User: How does a small helical binder cover a patch of greasy side chains while also accommodating the glutamates, serines and backbone groups around it? That is the problem posed by this site on an HPt domain-containing protein from Oceanospirillales.

Target sequence: MLEEIMEDEFPELIQVYIADSDPRIKALQQALDAKDCTELRHISHSFKGASGNIAALPLADLCFKLEEEARNDSLENITSLISRIDNEYQSVRSILLSLVS

Starting minibinder: SSEELLREARREAQRIAREAREEYRREGPGSPEARRKYREGLKEAVRVFLEAAQEVREREAQQ

Backbone model:
């Protein structure tokens, strides 16, 4: 079992990205509900980095925009950006799962 | 066709990942440099497939 997992670490890389990113979507909504721009900035920064690492560039760009809005304490656009991030992430997630299934 | 493009991209991504794993095994898993090269190879395999899939979905959305 472990030897098979070691030989096929490619699905594990994808599953780790998803396992890290699923809670980021929930954390973004929770931070918005709390009007916590510091937390929004931290989450969007890490999500941007992780998404850029797998070439999910439209998602990384949305995360960059959210990071900028949160840095400026501009809550007005953040609800829309989080919705767009969620939608784009679900598309990326579906694509990545199709690769390993 | 879109299906053929995705099948080719999947095969290429899997080939890249397999080659990265084989190279990592030959160099020995204790080397920090070998580990870094392995992870970069896996990321490249993901990039190849993700870019192809996003292009296909974009083309289909335009039709």
């Amino acid at each position: 079992m472990l030897e098979e997992i070691m030989e096929d670490e490619f699905p594990e890389l994808i599953q780790v990205y998803i396992a890290d990113s699923d809670p980021r979507i929930k954390a973004l909504q929770q931070a918005l509900d709390a009007k916590d721009c510091t937390e929004l900035r931290h989450i969007s920064h890490s999500f941007k980095g992780a998404s850029g690492n797998i070439a999910a560039l439209p998602l990384a760009d949305l995360c960059f925009k959210l990071e900028e809005e949160a840095r400026n304490d501009s809550l007005e656009n953040i609800t829309s950006l989080i919705s767009r991030i969620d939608n784009e992430y679900q598309s990326v997630r579906s694509i990545l799962l199709s690769l390993v299934s | 066709s879109s299906e053929e493009l995705l099948r080719e991209a999947r095969r290429e991504a899997q080939r890249i990942a397999r080659e990265a794993r084989e190279e990592y095994r030959r160099e020995g898993p204790g080397s920090p440099e070998a580990r870094r090269k392995y992870r970069e190879g896996l990321k490249e395999a993901v990039r190849v497939f993700l870019e192809a899939a996003q292009e296909v979905r974009e083309r289909e959305a335009q039709q």

Expert: It has to match the shape of the nonpolar surface without burying polar groups that lack partners. Every structure described here, and every gain, loss or tie, is computed rather than measured. Each step makes an edit to the binder and compares the result with the running best.

User: The first step is p.Phe49Ile. Phe49, in the binder's second helix, rests against target Ile95 and Leu99. What happens?

Expert: Predicted binding is reduced, and the starting design remains the running best. The variant has no reliable placement on the target, so its contacts are unknown. Isoleucine is also hydrophobic, but it may lack the reach and broad face of an aromatic ring.

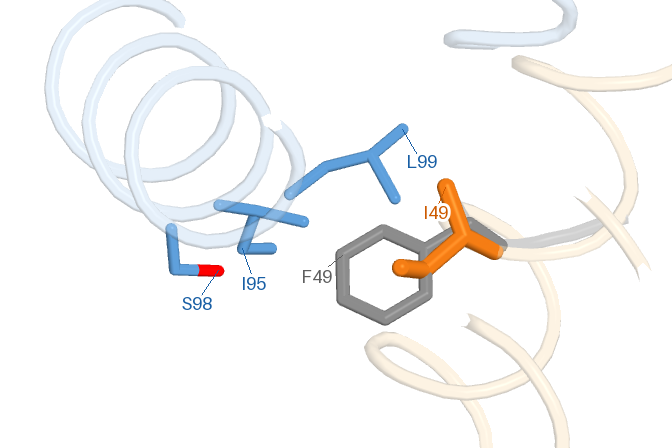
The p.Phe49Ile variant is laid onto the earlier pose, with the old side chain gray, the new one orange, and target Ile95, Ser98 and Leu99 blue. The close-ups each come from a single predicted structure, whose polar contacts are dashed; some don't hold up in repeat predictions, and the text doesn't count them.

User: What about p.Ala45Glu? This second-helix alanine touches target Phe10.

Expert: It ranks lower and is dropped. No dependable bound arrangement emerges. A likely reason is that glutamate brings both bulk and charge to a spot where a methyl group meets a nonpolar ring.

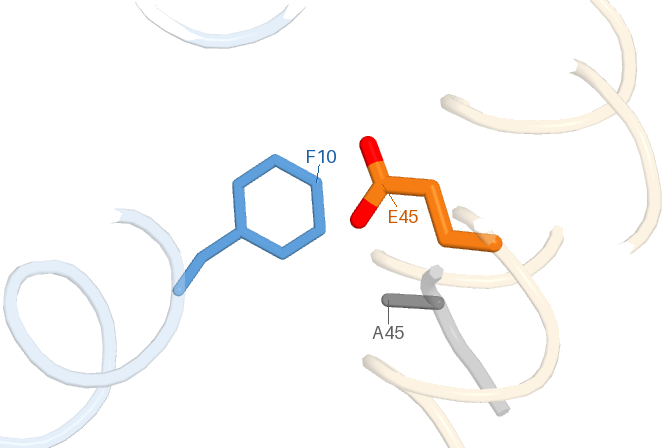
The p.Ala45Glu edit is shown beside target Phe10.

User: In the first helix, binder Arg10 leans on target Leu99 and hydrogen-bonds to the backbone of Ser98, Leu99 and Ser101. How does p.Arg10Lys do?

Expert: Computed binding goes up, making this the running best. Lysine keeps the Ser98 backbone bond and the Leu99 contact, while binder Tyr38 gains packing and a backbone hydrogen bond with target Met6. The slimmer cation may let the binder settle differently, though the local contacts alone don't explain the gain.

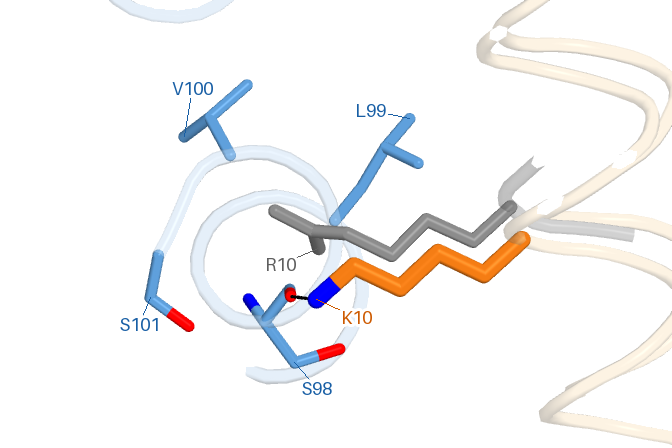
Target Ser98, Leu99, Val100 and Ser101 appear with p.Arg10Lys.

User: Next is p.Arg47Asn, where the second-helix arginine lies against target Ala55.

Expert: Predicted binding is sharply reduced, so Arg47 stays. The variant cannot be placed with any certainty. Asparagine is shorter and less favorable in a helix, and either property could matter.

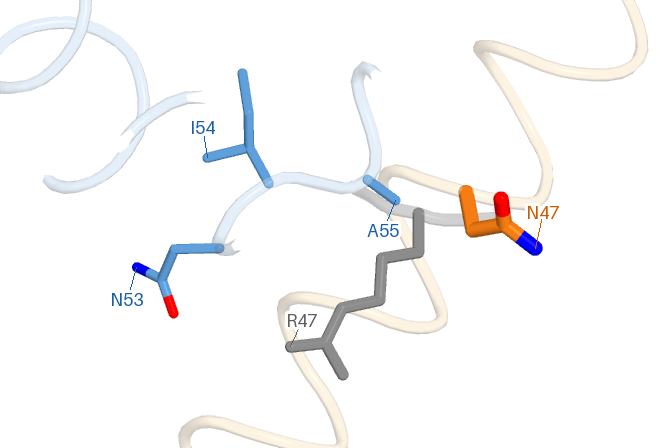
The p.Arg47Asn edit is drawn with target Asn53, Ile54 and Ala55.

User: Back at binder Phe49, on target Ile95 and Leu99, what does p.Phe49Tyr do?

Expert: Predicted binding is essentially unchanged, and the edit is not kept. Tyrosine holds the same packing and adds a hydrogen bond to target Ser98, while a salt bridge between binder Arg25 and target Glu3 disappears. Set beside the isoleucine result, this suggests that the ring is the useful feature.

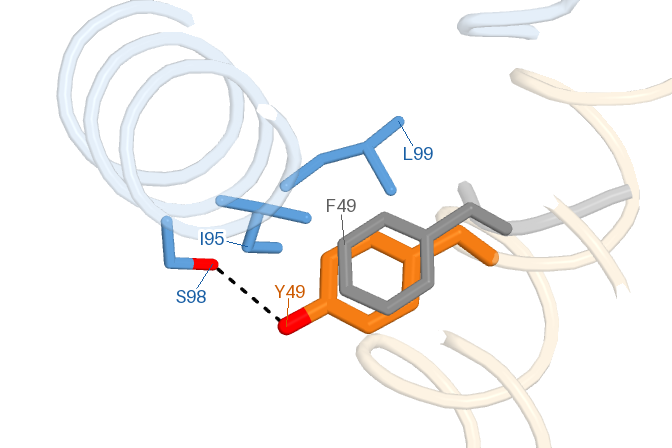
Target Ile95, Ser98 and Leu99 are shown around p.Phe49Tyr.

User: Binder Gln14, in the first helix, only grazes target Leu99. What comes of p.Gln14Trp?

Expert: It ranks far higher and becomes the running best. Tryptophan lies against target Phe10, Pro11 and Val100 and hydrogen-bonds to the Leu99 backbone. Its indole offers a broad nonpolar face along with an NH donor, which probably lets it bridge these separate stretches of the target. The gain comes despite the loss of binder Arg25's salt bridge to target Glu3 and binder Tyr38's bond to the target Met6 backbone.

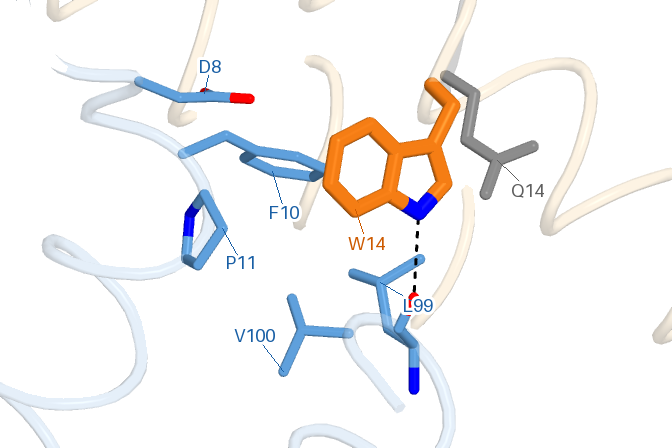
The p.Gln14Trp edit appears with target Phe10, Pro11, Leu99 and Val100.

User: And p.Val46Met? This second-helix valine contacts target Phe10, Ile14 and Ile54.

Expert: Computed binding goes down steeply, so valine stays. Methionine reaches the same residues and target Leu13 too. Touching more is not the same as fitting better: the long, flexible chain may crowd a space that compact valine already fills.

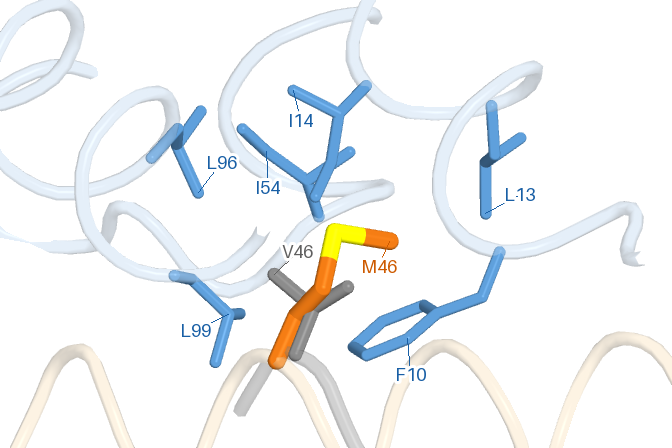
Target Phe10, Leu13, Ile14 and Ile54 frame p.Val46Met.

User: A turn along that helix, binder Leu50 meets target Ile54, Ala56 and Ile95. How does p.Leu50Ala fare?

Expert: The variant ranks far lower and is discarded. Alanine makes only glancing contact with target Ile54 and Ala55. Shortening the side chain probably leaves a gap in the hydrophobic center of the interface.

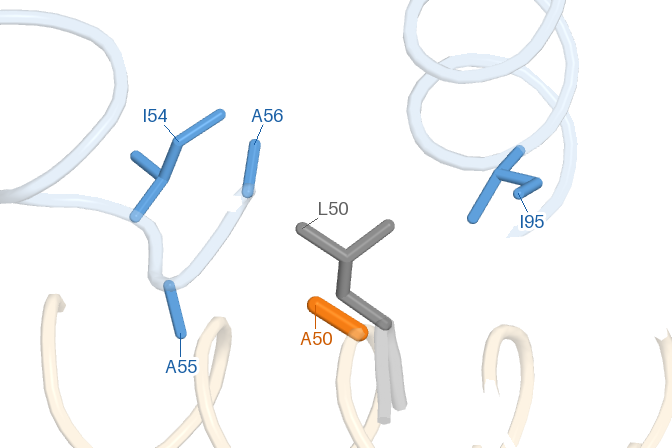
The p.Leu50Ala edit is shown among target Ile54, Ala55, Ala56 and Ile95.

User: What about p.Arg21Lys? In the running best, this first-helix arginine touches target Met6 and hydrogen-bonds to its backbone.

Expert: The two designs rank about level, and Arg21 remains. Lysine loses the hydrogen bond and scarcely reaches Met6, which suggests that this peripheral contact contributes little.

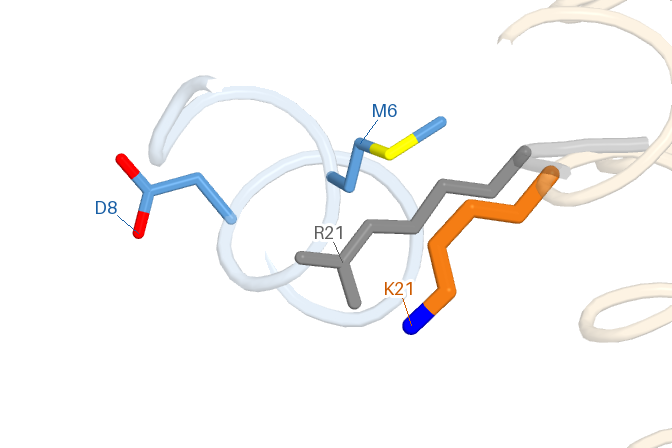
Target Met6 and Asp8 accompany p.Arg21Lys.

User: Binder Ala53, in the second helix, sits against target Ile95. What follows from p.Ala53Val?

Expert: Predicted binding is reduced, so alanine is retained. Valine still touches Ile95, but binder Arg57 loses its salt bridge to target Glu88. The branched side chain may hold this part of the helix away from the target.

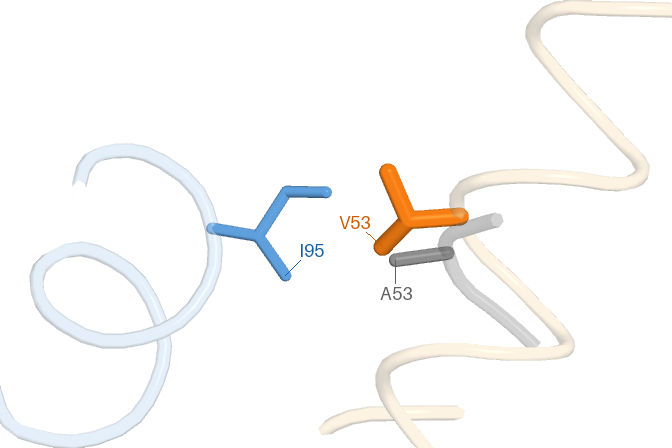
The p.Ala53Val edit is drawn next to target Ile95.

User: Binder Lys10 now hydrogen-bonds to the backbone of target Ser98 and Ser101 and rests on Leu99. What does p.Lys10His give?

Expert: Computed binding holds about steady, and lysine stays. Histidine touches Leu99 and bonds to that residue's backbone instead. Elsewhere, binder Tyr38 regains its bond to target Met6, and binder Gln54 meets target Pro58. Position 10 seems to accept different donors smaller than arginine.

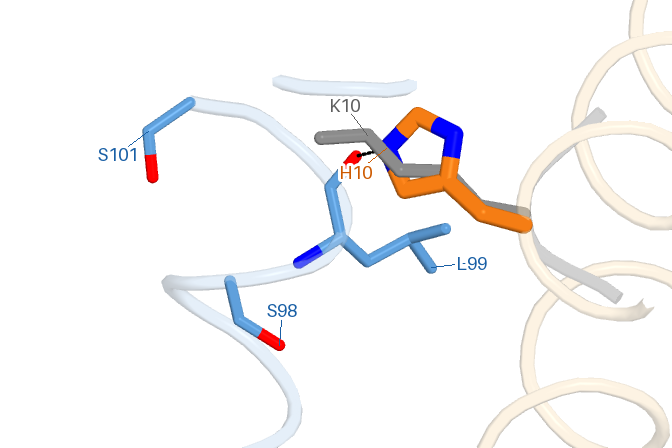
Target Ser98, Leu99 and Ser101 are pictured with p.Lys10His.

User: How about p.Pro29Arg? The proline is in the binder's loop and has no consistent target contact.

Expert: Predicted binding is about unchanged, so the edit is left behind. Arginine does form a salt bridge with target Glu4. Such a pair is probably exposed, and water competes well for exposed charges.

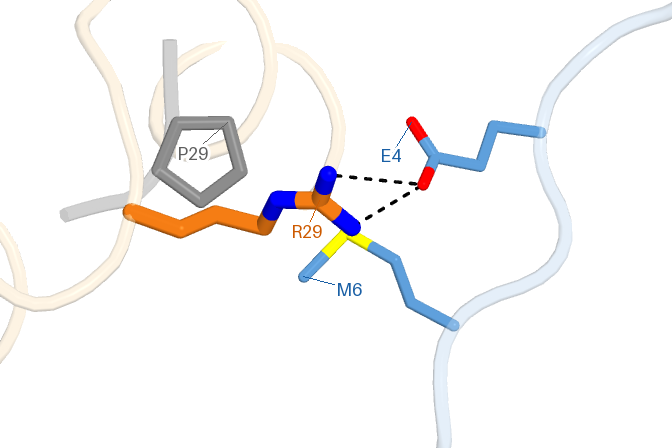
The p.Pro29Arg edit appears with target Glu4 and Met6.

User: Binder Gln54, in the second helix, lightly brushes target Ala55, Ala56, Pro58, Glu88, Val92 and Ile95. What is the effect of p.Gln54Tyr?

Expert: Predicted binding is improved, and this variant takes over as the running best. Tyrosine settles against target Pro58. Aromatic faces pair well with proline rings, so a defined contact in place of loose ones plausibly accounts for the gain.

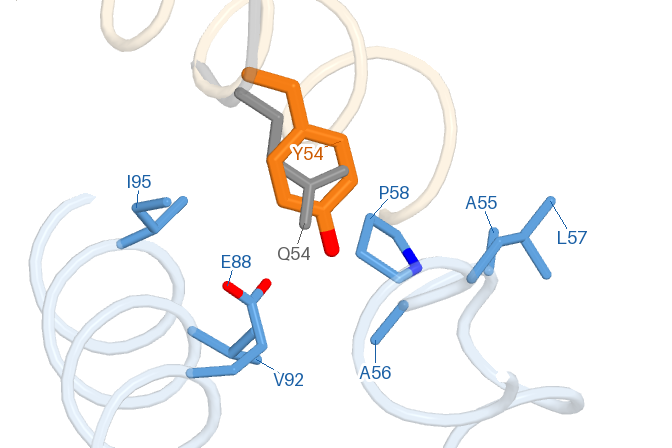
Target Ala56, Pro58, Glu88 and Val92 are among the residues around p.Gln54Tyr.

User: On this new background comes p.Phe49Tyr again, with the phenylalanine still against target Ile95 and Leu99. How does it compare?

Expert: It ranks about the same, and Phe49 stays. Tyrosine again preserves the packing and bonds to target Ser98. The new bond may only repay the cost of taking the hydroxyl out of water.

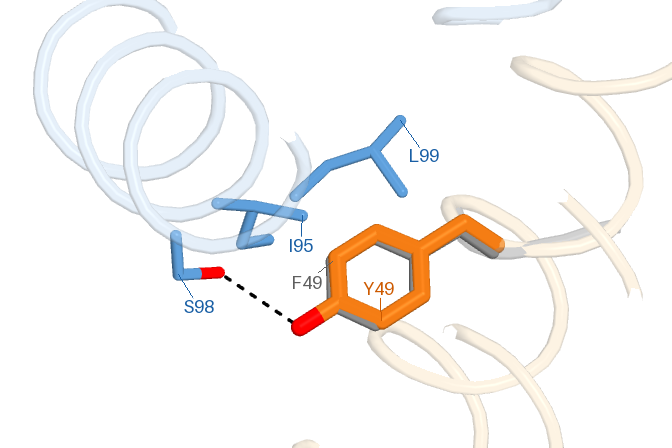
The repeated p.Phe49Tyr edit is shown with target Ile95, Ser98 and Leu99.

User: Binder Lys43, in the second helix, contacts target Asn53. What happens with p.Lys43Tyr?

Expert: Computed binding hardly moves, so lysine is kept. Tyrosine touches target Leu13, Asn53 and Ile54. Binder Leu42 gains contact with target Leu13 and binder Tyr54 with target Ala56, but binder Leu50 loses target Leu96. The packing may simply be redistributed.

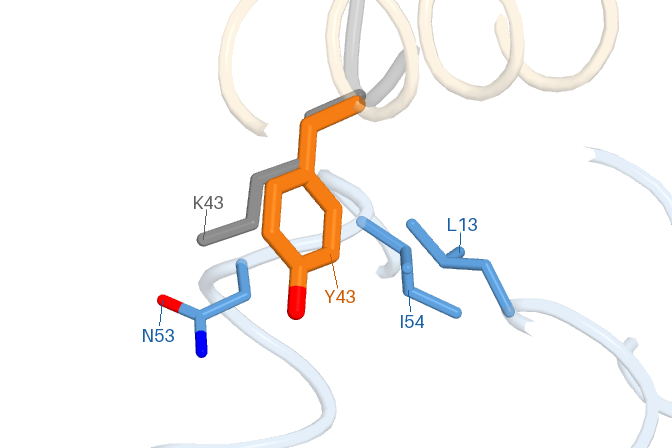
Target Leu13, Asn53 and Ile54 are drawn around p.Lys43Tyr.

User: Binder Arg21 now lies against target Glu7. What does p.Arg21Lys do in this setting?

Expert: Predicted binding is effectively unchanged, and the running best stands. Lysine touches target Met6 instead. As before, the exact partner at this edge seems to matter little.

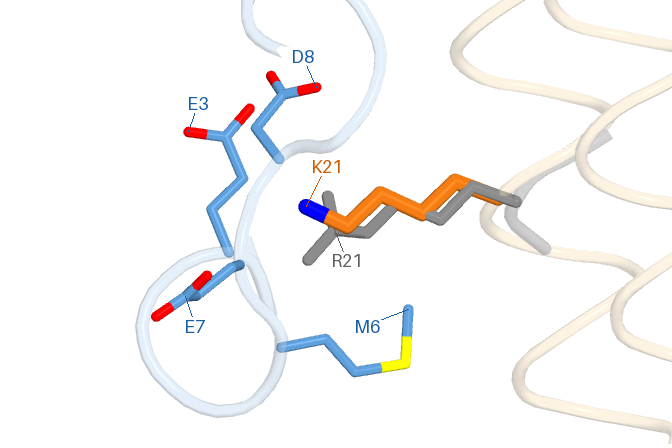
The p.Arg21Lys edit is pictured with target Glu3, Met6, Glu7 and Asp8.

User: And p.Leu50Ile? The binder's leucine currently contacts target Ala56, Ile95 and Leu96.

Expert: The ranking is about even, so leucine stays. Isoleucine meets target Ile54, Ala56 and Leu96. Binder Arg47 gains contact with target Ile54 and a bond to the Asn53 backbone, binder Tyr54 reaches target Ala56, and binder Lys43 leaves target Asn53. Given the alanine result, nonpolar volume appears to matter more here than branching.

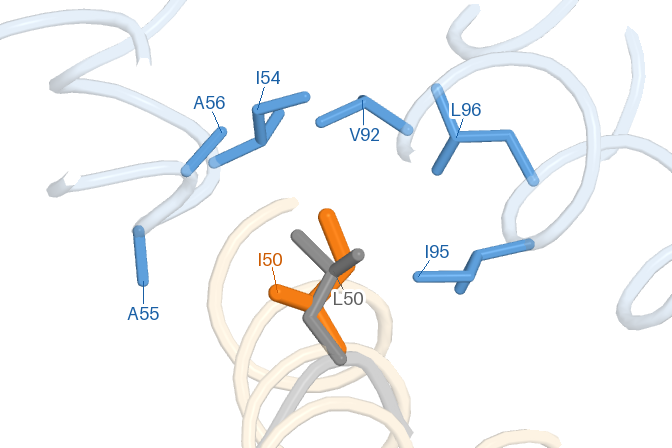
Target Ile54, Ala56, Ile95 and Leu96 surround p.Leu50Ile.

User: Binder Ala17, in the first helix, touches target Phe10. How does p.Ala17Leu turn out?

Expert: Computed binding goes down, and the edit is dropped. Leucine still touches Phe10, and binder Tyr38 gains a bond to the target Met6 backbone, so the contacts don't explain the loss. There may be too little room beside the ring for a larger side chain.

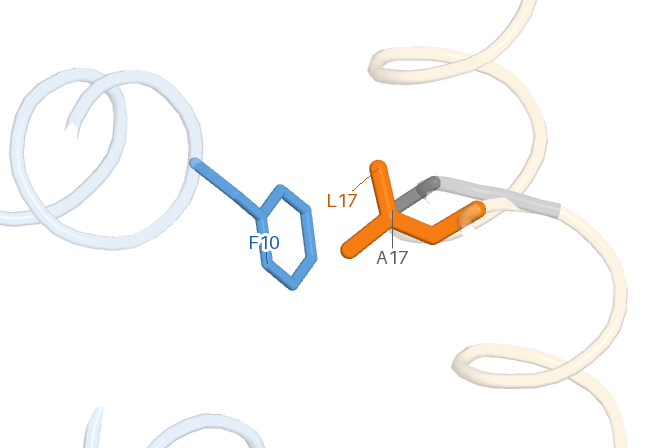
The p.Ala17Leu edit is shown against target Phe10.

User: Which design is best overall?

Expert: It is the one carrying p.Arg10Lys, p.Gln14Trp and p.Gln54Tyr. It ranks far higher than the start, and its interface is predicted with confidence.

Final sequence: SSEELLREAKREAWRIAREAREEYRREGPGSPEARRKYREGLKEAVRVFLEAAYEVREREAQQ

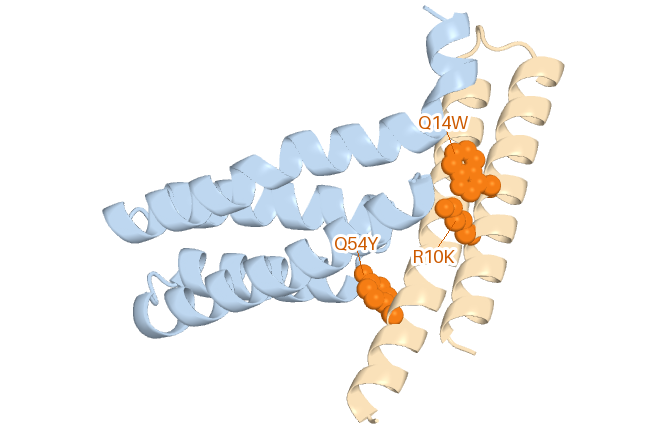
The whole final complex has the target in pale blue and the binder in pale orange, with the side chains changed from the start as orange spheres.

User: What does this target want from a binder?

Expert: The predictions favor a closely fitted nonpolar face on the binder's second helix. That means compact Val46 against target Phe10 and Ile14, an aromatic ring at 49 over target Ile95 and Leu99, and leucine or isoleucine at 50 by target Ala56 and Leu96. They also favor aromatics in place of the loosely engaged glutamines: above all Trp14, spanning target Phe10, Pro11 and Val100, and then Tyr54 on target Pro58.

Around that center, they favor lysine or histidine at binder position 10, bonding to the backbone near the target's C-terminus, and keeping Arg47 beside target Ala55. The final model also pairs binder Arg35 and Arg39 with target Glu9, and binder Arg57 with target Glu88, though no step tests those residues directly.

The predictions disfavor bulkier replacements for binder Ala17 and Ala53, glutamate at 45, methionine at 46, asparagine at 47, isoleucine at 49 and alanine at 50. An extra hydrogen bond or salt bridge at the rim leaves predicted binding about unchanged, so they put the fit of the nonpolar side chains first.